# Design review: a minibinder against a DUF2867 domain-containing protein

The target is a DUF2867 domain-containing protein from Bacteroidota.

Target sequence: MKIRKTQISKTDLINQYLPANYTECLQCNFSSIQKITADDIMVAFWTAPPKWVDSLFKLRDILVKPFGIQGGNKGNRQELEKSIRTGGTFKFMSIAAKSDEETILCANDKHLVMYLSIKIEELNESDKQVTVSTLVKFHNLLGRAYFFIIYPFHCIIVKTMLKSVLKKLKQ

Starting binder sequence: DIILDEMLEIMKAQLERLIEELIKAARKKSKKSKKGRKREKELESARELLEEIFREMKEDLND

A model of the two together, with the target as the first chain:
């Protein structure tokens, strides 16, 4: 299972939020005969992170507290799953858009807005392609500085989560 | 693997430096207020949390 970098496609639903200050698009092919939706992958991302990822969000919240940057969201698993699947809002996060193949989460505050898209395409009955896209717009210089610090952590987190989720789904 | 280990050490060192600068600022404020003293204690715990995070991250990435 190999994760590769690519660019946001003109046919991706997240394309409507361009232009942006930062974009990242990671893509991976995998095999499964299960029916897997973008919502399934999004739910797994937010409800089953590695322990160190949870700890990293705690550290982030401590460090950014005086700068007015919105704190991380660690809510009830069932409530979060329901919000993702119904297109609802949970604290400072919301589902910005959905299509048959793509679900987009938005996290917005005074300093920056981040969109996280998960798109899943059926190449045939068993071969699937998942694309995780990140799009960030800075509202001010503090948002830009904050993102520059967290950027390498974000890259590692997305790759780690995608590998973990896909290993589970390939069975 | 060597490149990943070096990148992780750089990221850790940068956060350690940031935390130390924040602690310095909080110590100045701690002399004046209860809020400043609470902030200083919070940042001291962040130092320990950082060590835990990078230890666990390295273990996960080596699996």
């Amino acid at each position: 299972m190999k994760i590769r970098k690519t660019q946001i496609s003109k046919t991706d639903l997240i394309n409507q939020y361009l232009p942006a200050n930062y974009t990242e698009c990671l893509q991976c092919n995998f095999s499964s005969i299960q029916k897997i939706t973008a919502d399934d992958i999004m739910v797994a991302f937010w409800t089953a992170p590695p322990k160190w990822v949870d700890s990293l969000f705690k550290l982030r919240d401590i460090l950014v507290k005086p700068f007015g940057i919105q704190g991380g969201n660690k809510g009830n698993r069932q409530e979060l799953e329901k919000s993702i699947r119904t297109g609802g809002t949970f604290k400072f996060m919301s589902i910005a858009a959905k299509s048959d193949e793509e679900t987009i989460l938005c996290a917005n505050d005074k300093h920056l807005v981040m969109y996280l898209s998960i798109k899943i395409e059926e190449l045939n009955e068993s071969d699937k392609q998942v694309t995780v896209s990140t799009l960030v717009k800075f509202h001010n210089l503090l948002g830009r500085a904050y993102f520059f610090i967290i950027y390498p952590f974000h890259c590692i987190i997305v790759k780690t989560m995608l590998k973990s989720v896909l290993k589970k789904l390939k069975q | 693997d060597i490149i990943l280990d070096e990148m992780l050490e750089i990221m850790k060192a940068q956060l350690e430096r940031l935390i130390e600068e924040l602690i310095k600022a909080a110590r100045k404020k701690s002399k004046k207020s209860k809020k400043g003293r609470k902030r200083e204690k919070e940042l001291e715990s962040a130092r320990e949390l950082l060590e835990e995070i990078f230890r666990e991250m390295k273990e996960d990435l080596n699996d």

Every verdict on binding here comes from assessing the interface in a predicted structure, so structures and outcomes alike are computed, not measured.

## 1. L15M, L50V, F54A, M57G

The predicted consequence of L15M, L50V, F54A and M57G is weaker binding than the parent, the best design so far and here the starting sequence. M15 still meets target F153 and V50 still meets target L59, but A54 loses target F153 and G57 only grazes target W52. Removing side-chain bulk beside these aromatic rings probably costs more than new contacts elsewhere repay, though no replacement is tested alone. The parent stays.

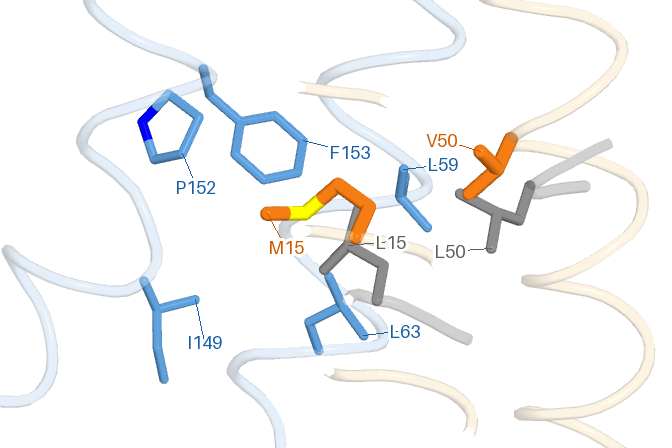
L15M and L50V near target L59, L63 and F153, with old side chains in gray, new ones in orange and target residues in blue. In every panel, a dashed line is a polar contact in that particular model; the text follows the consensus of the predictions, so the two can differ.

## 2. L18I, L22N

With L18I and L22N, predicted binding shows essentially no change from the parent. On the binder's first helix, N22 gives up the leucine's contact with target L63, while I18 settles against that residue, which L18 only brushes. One contact may compensate for the other. Neither replacement is kept.

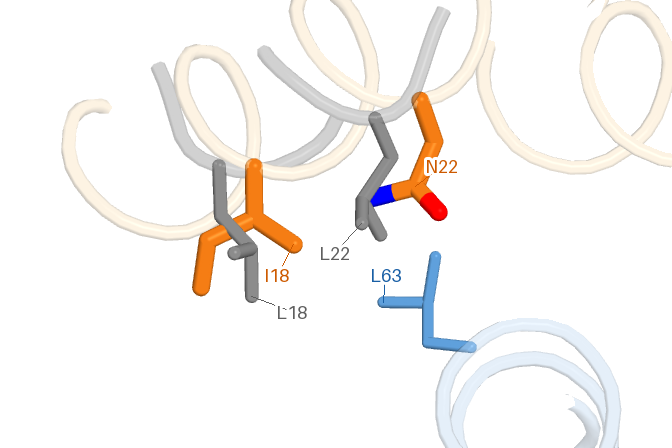
L18I and L22N beside target L63.

## 3. M11L, D60W

M11L with D60W is predicted to be unfavorable. M11 spans target P152, F153 and I156, whereas the shorter leucine misses I156. Near the end of the binder's second helix, W60 trades the aspartate's hydrogen bond and packing with target W52 for contact with target T160 and K163. Either loss could account for the decline, and both replacements are dropped.

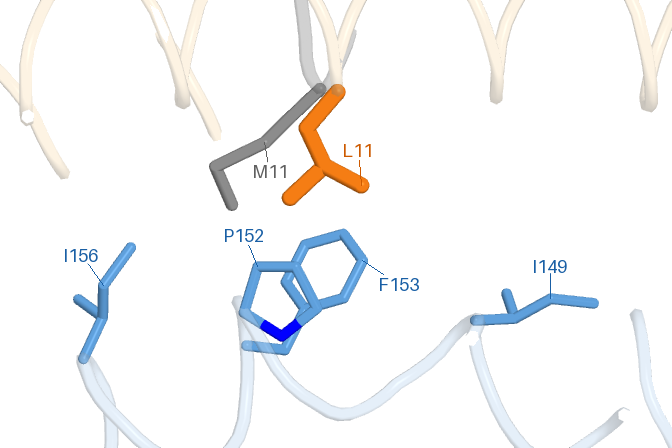
M11L among target I149, P152, F153 and I156.

## 4. I53T, D63Q

The variant carrying I53T and D63Q is modelled as an improved binder. T53, on the second helix, touches target S55, L56 and L59 just as isoleucine does, and binder M57 gains contact with target L56. The binder's terminal position 63 makes no lasting contact before or after. A smaller, partly polar side chain may suit the neighborhood of target S55, but the contacts do not establish which replacement helps. This design becomes the parent.

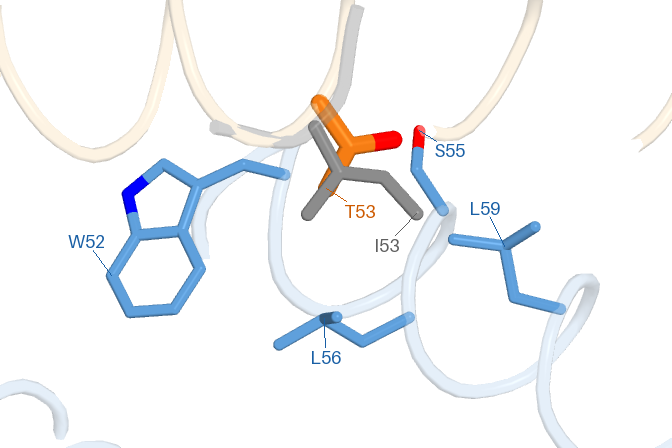
I53T with target W52, S55, L56 and L59.

## 5. E42M, L50F

After E42M and L50F, predicted binding is far worse than the parent's. M42 still lies against target I62 but, being uncharged, cannot keep the glutamate's salt bridge to target K65. F50 remains on target L59, while binder R39 loses its hydrogen bond to the target I62 backbone and binder M57 leaves target L56. The missing charge pair and crowding by the new ring are both plausible causes. The parent is retained.

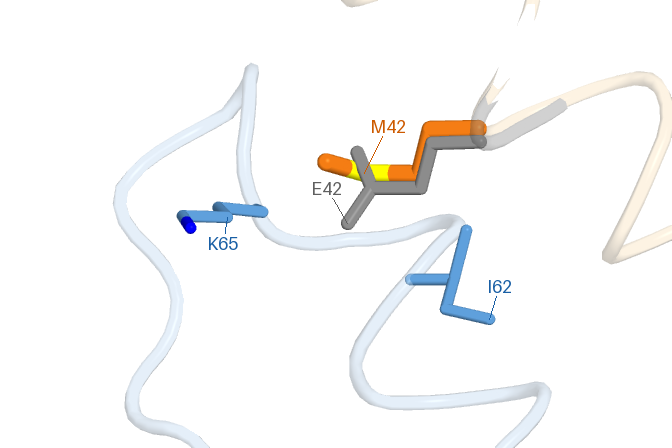
E42M next to target I62 and K65.

## 6. M57R

The computed consequence of M57R is weakened binding. The methionine, late in the second helix, covers target W52 and L56, but arginine keeps only W52. Binder M11 and F54 also lose target F153, and binder M7 loses target I156, although binder L8 gains contacts. A charge in this nonpolar cluster seems to disturb packing on both binder helices, so M57 stays.

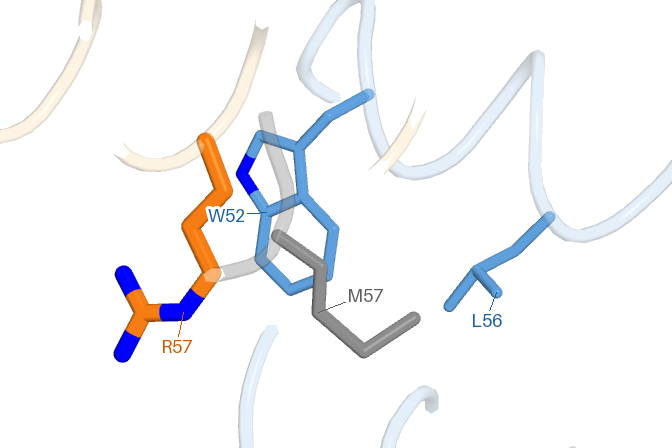
M57R beside target W52 and L56.

## 7. I2K, L18I, K41A, S45A

Together, I2K, L18I, K41A and S45A bring no appreciable change in predicted binding. Binder positions 2, 41 and 45 have no persistent target contact in either form, which likely explains their tolerance. I18 rests on target I149, where L18 only skims target L63, without evident benefit. None is carried forward.

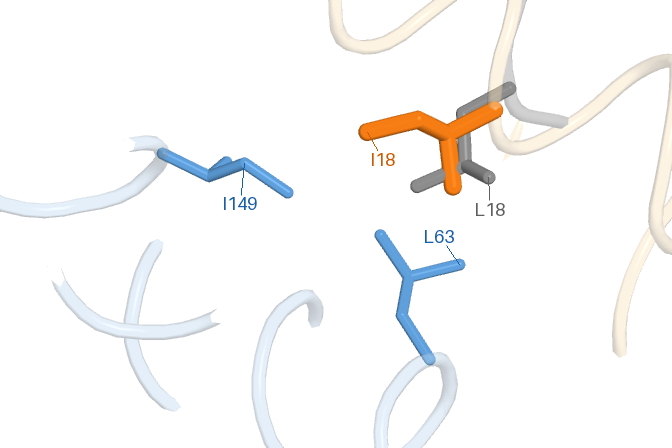
L18I with target L63 and I149.

## 8. L15K, R39F

L15K with R39F is predicted to be strongly unfavorable. In the parent, L15 sits against target F153, while R39 donates a hydrogen bond to the backbone of target I62 and leans on target P66. The variant cannot be placed reliably on the target, so its contacts are unknown. A charged lysine facing an aromatic patch is a reasonable suspect, but R39F may contribute. Both are discarded.

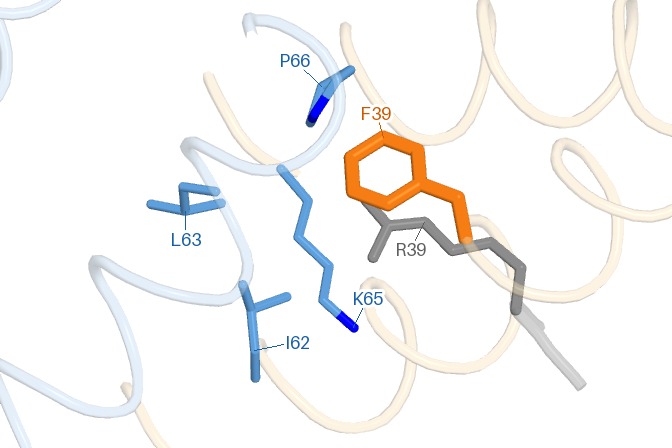
R39F near target I62, L63, K65 and P66.

## 9. F54W, M57L

The variant with F54W and M57L behaves in prediction as a compromised binder. W54 preserves contact with target F153, but L57 holds target W52 without reaching target L56. Binder M7 and L61 both lose target I156. Since both replacements remain hydrophobic, shape appears to matter here as well as chemistry. The parent stands.

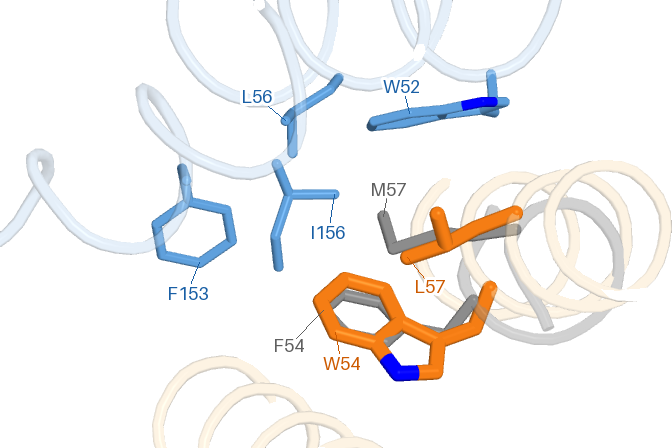
F54W and M57L among target W52, L56, F153 and I156.

## 10. M11V, R39I, A46E, L50F

Following M11V, R39I, A46E and L50F, computed binding is much worse than the parent's, and no dependable bound arrangement emerges. Judging from the parent, valine may be too short to span target P152, F153 and I156, and glutamate puts a charge where A46 meets target I62. Isoleucine cannot supply the side-chain hydrogen bond of R39, and F50 adds bulk at target L59. Their individual costs are unresolved, and all are dropped.

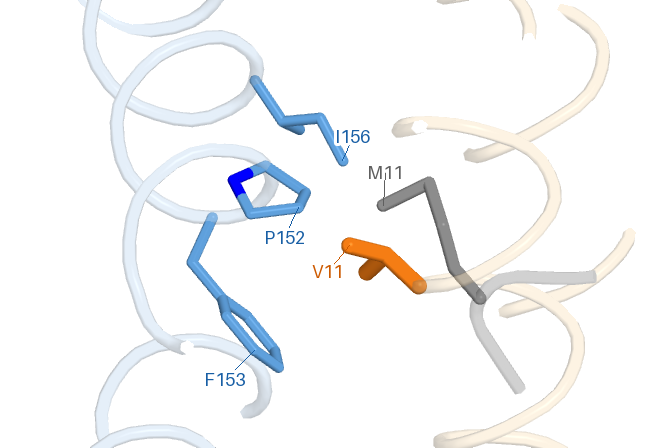
M11V beside target P152, F153 and I156.

## 11. M7W, R39L, T53L, D60W

The expected consequence of M7W, R39L, T53L and D60W is greatly weakened binding. The modelled placement is too uncertain to reveal new contacts. The replacements remove the groups that hydrogen-bond to target I62 and W52, and enlarge the side chains facing target I156 and the target's S55, L56 and L59 patch. Lost polar anchors and crowding may combine. The parent is unchanged.

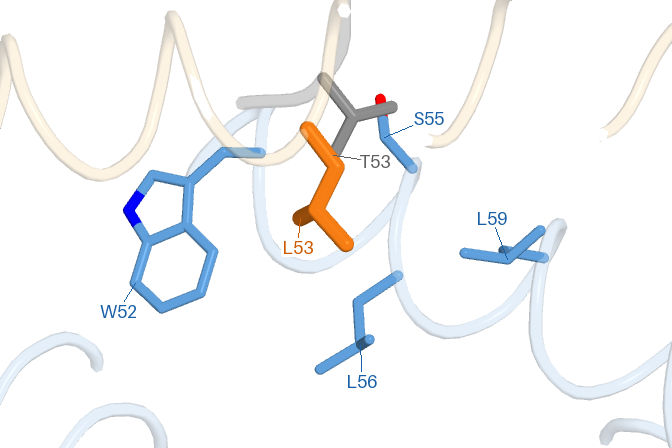
T53L with target W52, S55, L56 and L59.

## 12. I2K, R39M, K41A, E48D

For I2K, R39M, K41A and E48D, the prediction is no real change from the parent. Binder positions 2, 41 and 48 remain without stable contacts. M39 loses the hydrogen bond to the target I62 backbone but stays against target P66, and binder L22 picks up target F67. That bond thus looks dispensable, at least when a flexible side chain preserves the packing. These replacements are not adopted.

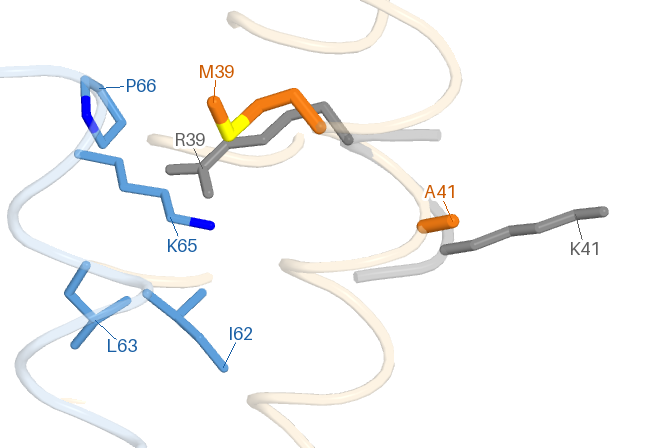
R39M and K41A with target I62, L63, K65 and P66.

## 13. L22Q

L22Q is predicted to be favorable. In the parent, this first-helix leucine makes only glancing contact with target L63. Glutamine hydrogen-bonds to the backbone of that residue and fits against both target L63 and P66. Its longer reach and amide tip probably let it use a backbone group that leucine cannot bond to. This design becomes the parent, with L22Q joining I53T and D63Q.

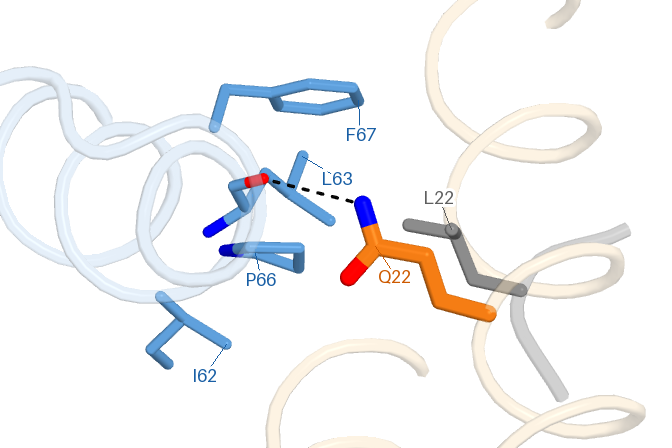
L22Q near target I62, L63, P66 and F67.

## 14. L18I, I19G, M57I, D60L

The variant combining L18I, I19G, M57I and D60L is modelled as a severely compromised binder, with no trustworthy position on the target. G19 removes a side chain that meets target L63 and may loosen the first helix. I57 and L60 alter residues that hold target W52, and leucine cannot reproduce the aspartate's hydrogen bond. L18I, tolerated in designs 2 and 7, is the least likely cause. None is kept.

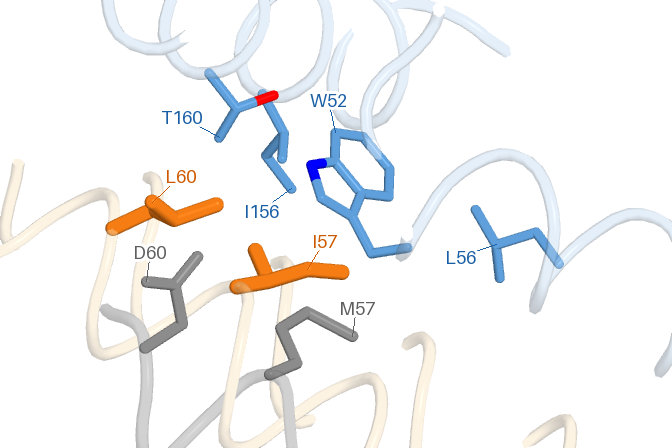
M57I and D60L with target W52, L56, I156 and T160.

## 15. F54Y

After F54Y, modelled binding is far worse than the parent's. F54 rests on target F153, whereas tyrosine finds no stable partner. Binder T53 also loses target L59 and binder L61 loses target I156, despite gains elsewhere. The only addition is a hydroxyl, which suggests that this nonpolar site lacks either room or a hydrogen-bond partner for it. F54 stays.

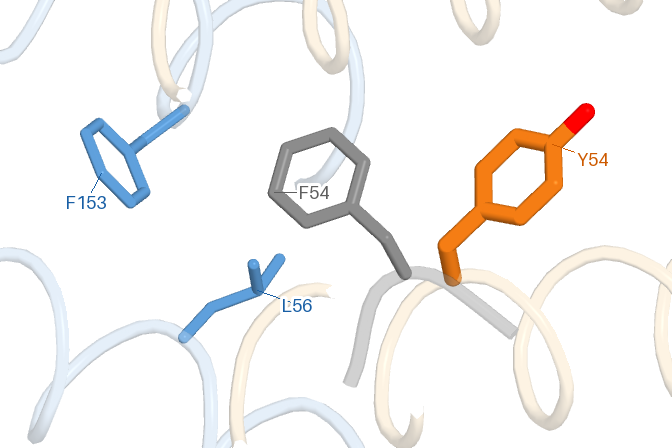
F54Y beside target L56 and F153.

## 16. D1S, Q14M, S30A, S45A

The predicted consequence of D1S, Q14M, S30A and S45A is strengthened binding. On the first helix, M14 reaches target I149, where glutamine has no lasting contact, and binder T53 and L61 gain target W52. Binder positions 1, 30 and 45 stay off the interface. Wider hydrophobic coverage by M14 is the most direct explanation, though it is not isolated and the alanines may stabilize the helices. All four pass into the new parent.

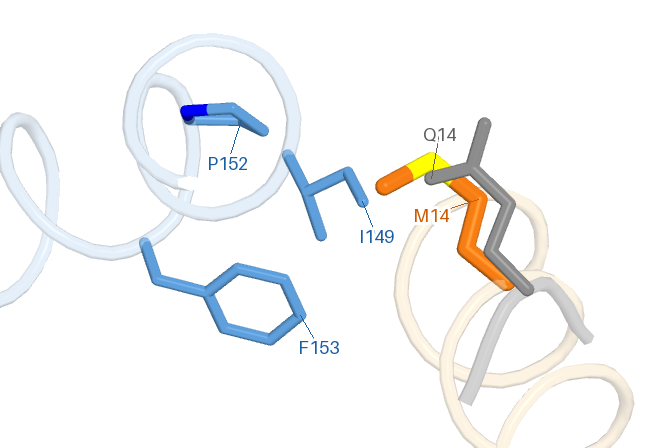
Q14M near target I149, P152 and F153.

## 17. L43R, A46G

L43R and A46G produce a large predicted regression from the parent. R43 forms a hydrogen bond to the backbone of target I62, a residue L43 hardly reaches, but binder R39 loses its own bond there. G46 retains only a trace of the alanine's contact with target I62, and binder Q22 leaves target P66. The arginines may simply compete, while glycine likely costs packing and helix stability. Both replacements are rejected.

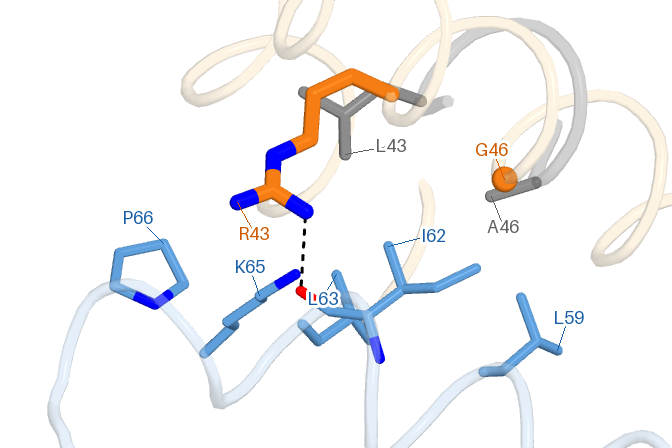
L43R and A46G with target L59, I62, L63, K65 and P66.

## 18. Q22Y, M57I

Q22Y with M57I is computed to be highly unfavorable. Y22 keeps the backbone hydrogen bond and packing at target L63 but misses target P66. I57 still touches target W52 and L56, yet binder T53 and L61 lose target W52, and binder M14 loses target I149. The bulky ring or the branched isoleucine may shift how the helices sit, and the parent is kept.

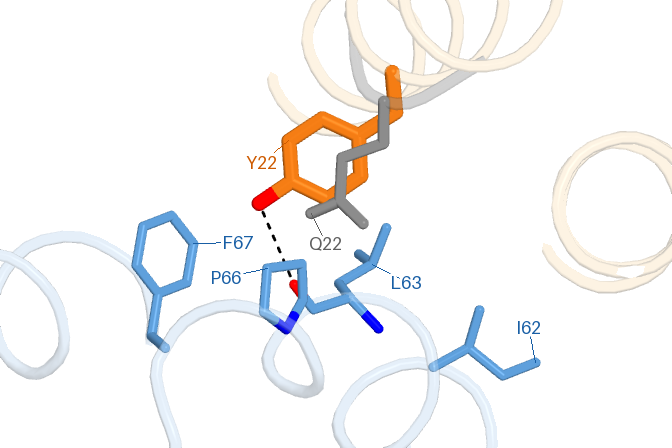
Q22Y beside target I62, L63, P66 and F67.

## The best design and what the target wants

Design 16 is the best overall, with far better predicted binding than the start and a confidently modelled interface. It carries D1S, Q14M, L22Q, S30A, S45A, I53T and D63Q.

Final binder sequence: SIILDEMLEIMKAMLERLIEEQIKAARKKAKKSKKGRKREKELEAARELLEETFREMKEDLNQ

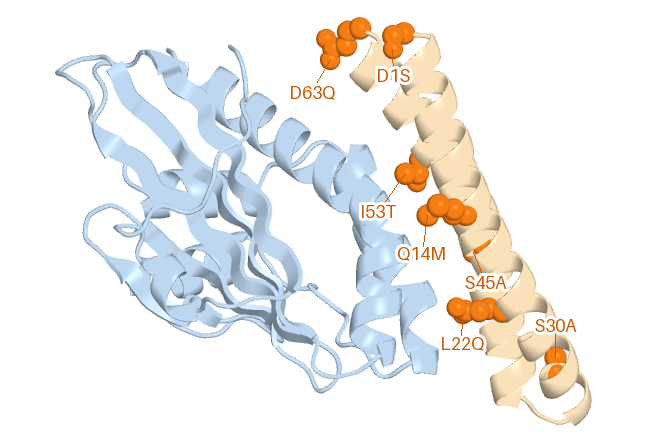
The whole final complex, with the target in pale blue, the binder in pale orange and side chains that differ from the start as orange spheres.

The predictions favor a closely fitted hydrophobic face. Binder M7, M11, M14, L15, L18 and F54 cover the target's I149, P152, F153 and I156 patch, while binder M57 and L61 gather at target W52. Binder I19, A46, L49 and L50 follow target L59, I62 and L63. The clearest preferences are phenylalanine over tyrosine at binder position 54 and methionine over arginine at 57, and every design that replaces either residue fares worse. Threonine at 53 and methionine at 14 are favored too, though only as parts of combined changes.

Around that face, the predictions favor polar side chains with specific partners, most clearly binder Q22 at the backbone of target L63. The best design also keeps salt bridges from binder E42 to target K65 and binder E56 to target K51, and a hydrogen bond from binder D60 to target W52. Binder position 39 accepts arginine or methionine, and binder positions 1, 2, 30, 41, 45, 48 and 63 tolerate the replacements tried.

The predictions argue against adding charge to the hydrophobic face or a hydroxyl at position 54. With less certainty, because the changes come in groups, they also discourage glycine at helical contact positions, larger rings at 7, 22, 50 and 54, branched substitutes for M11 and M57, and giving up the acidic side chains at 42 and 60.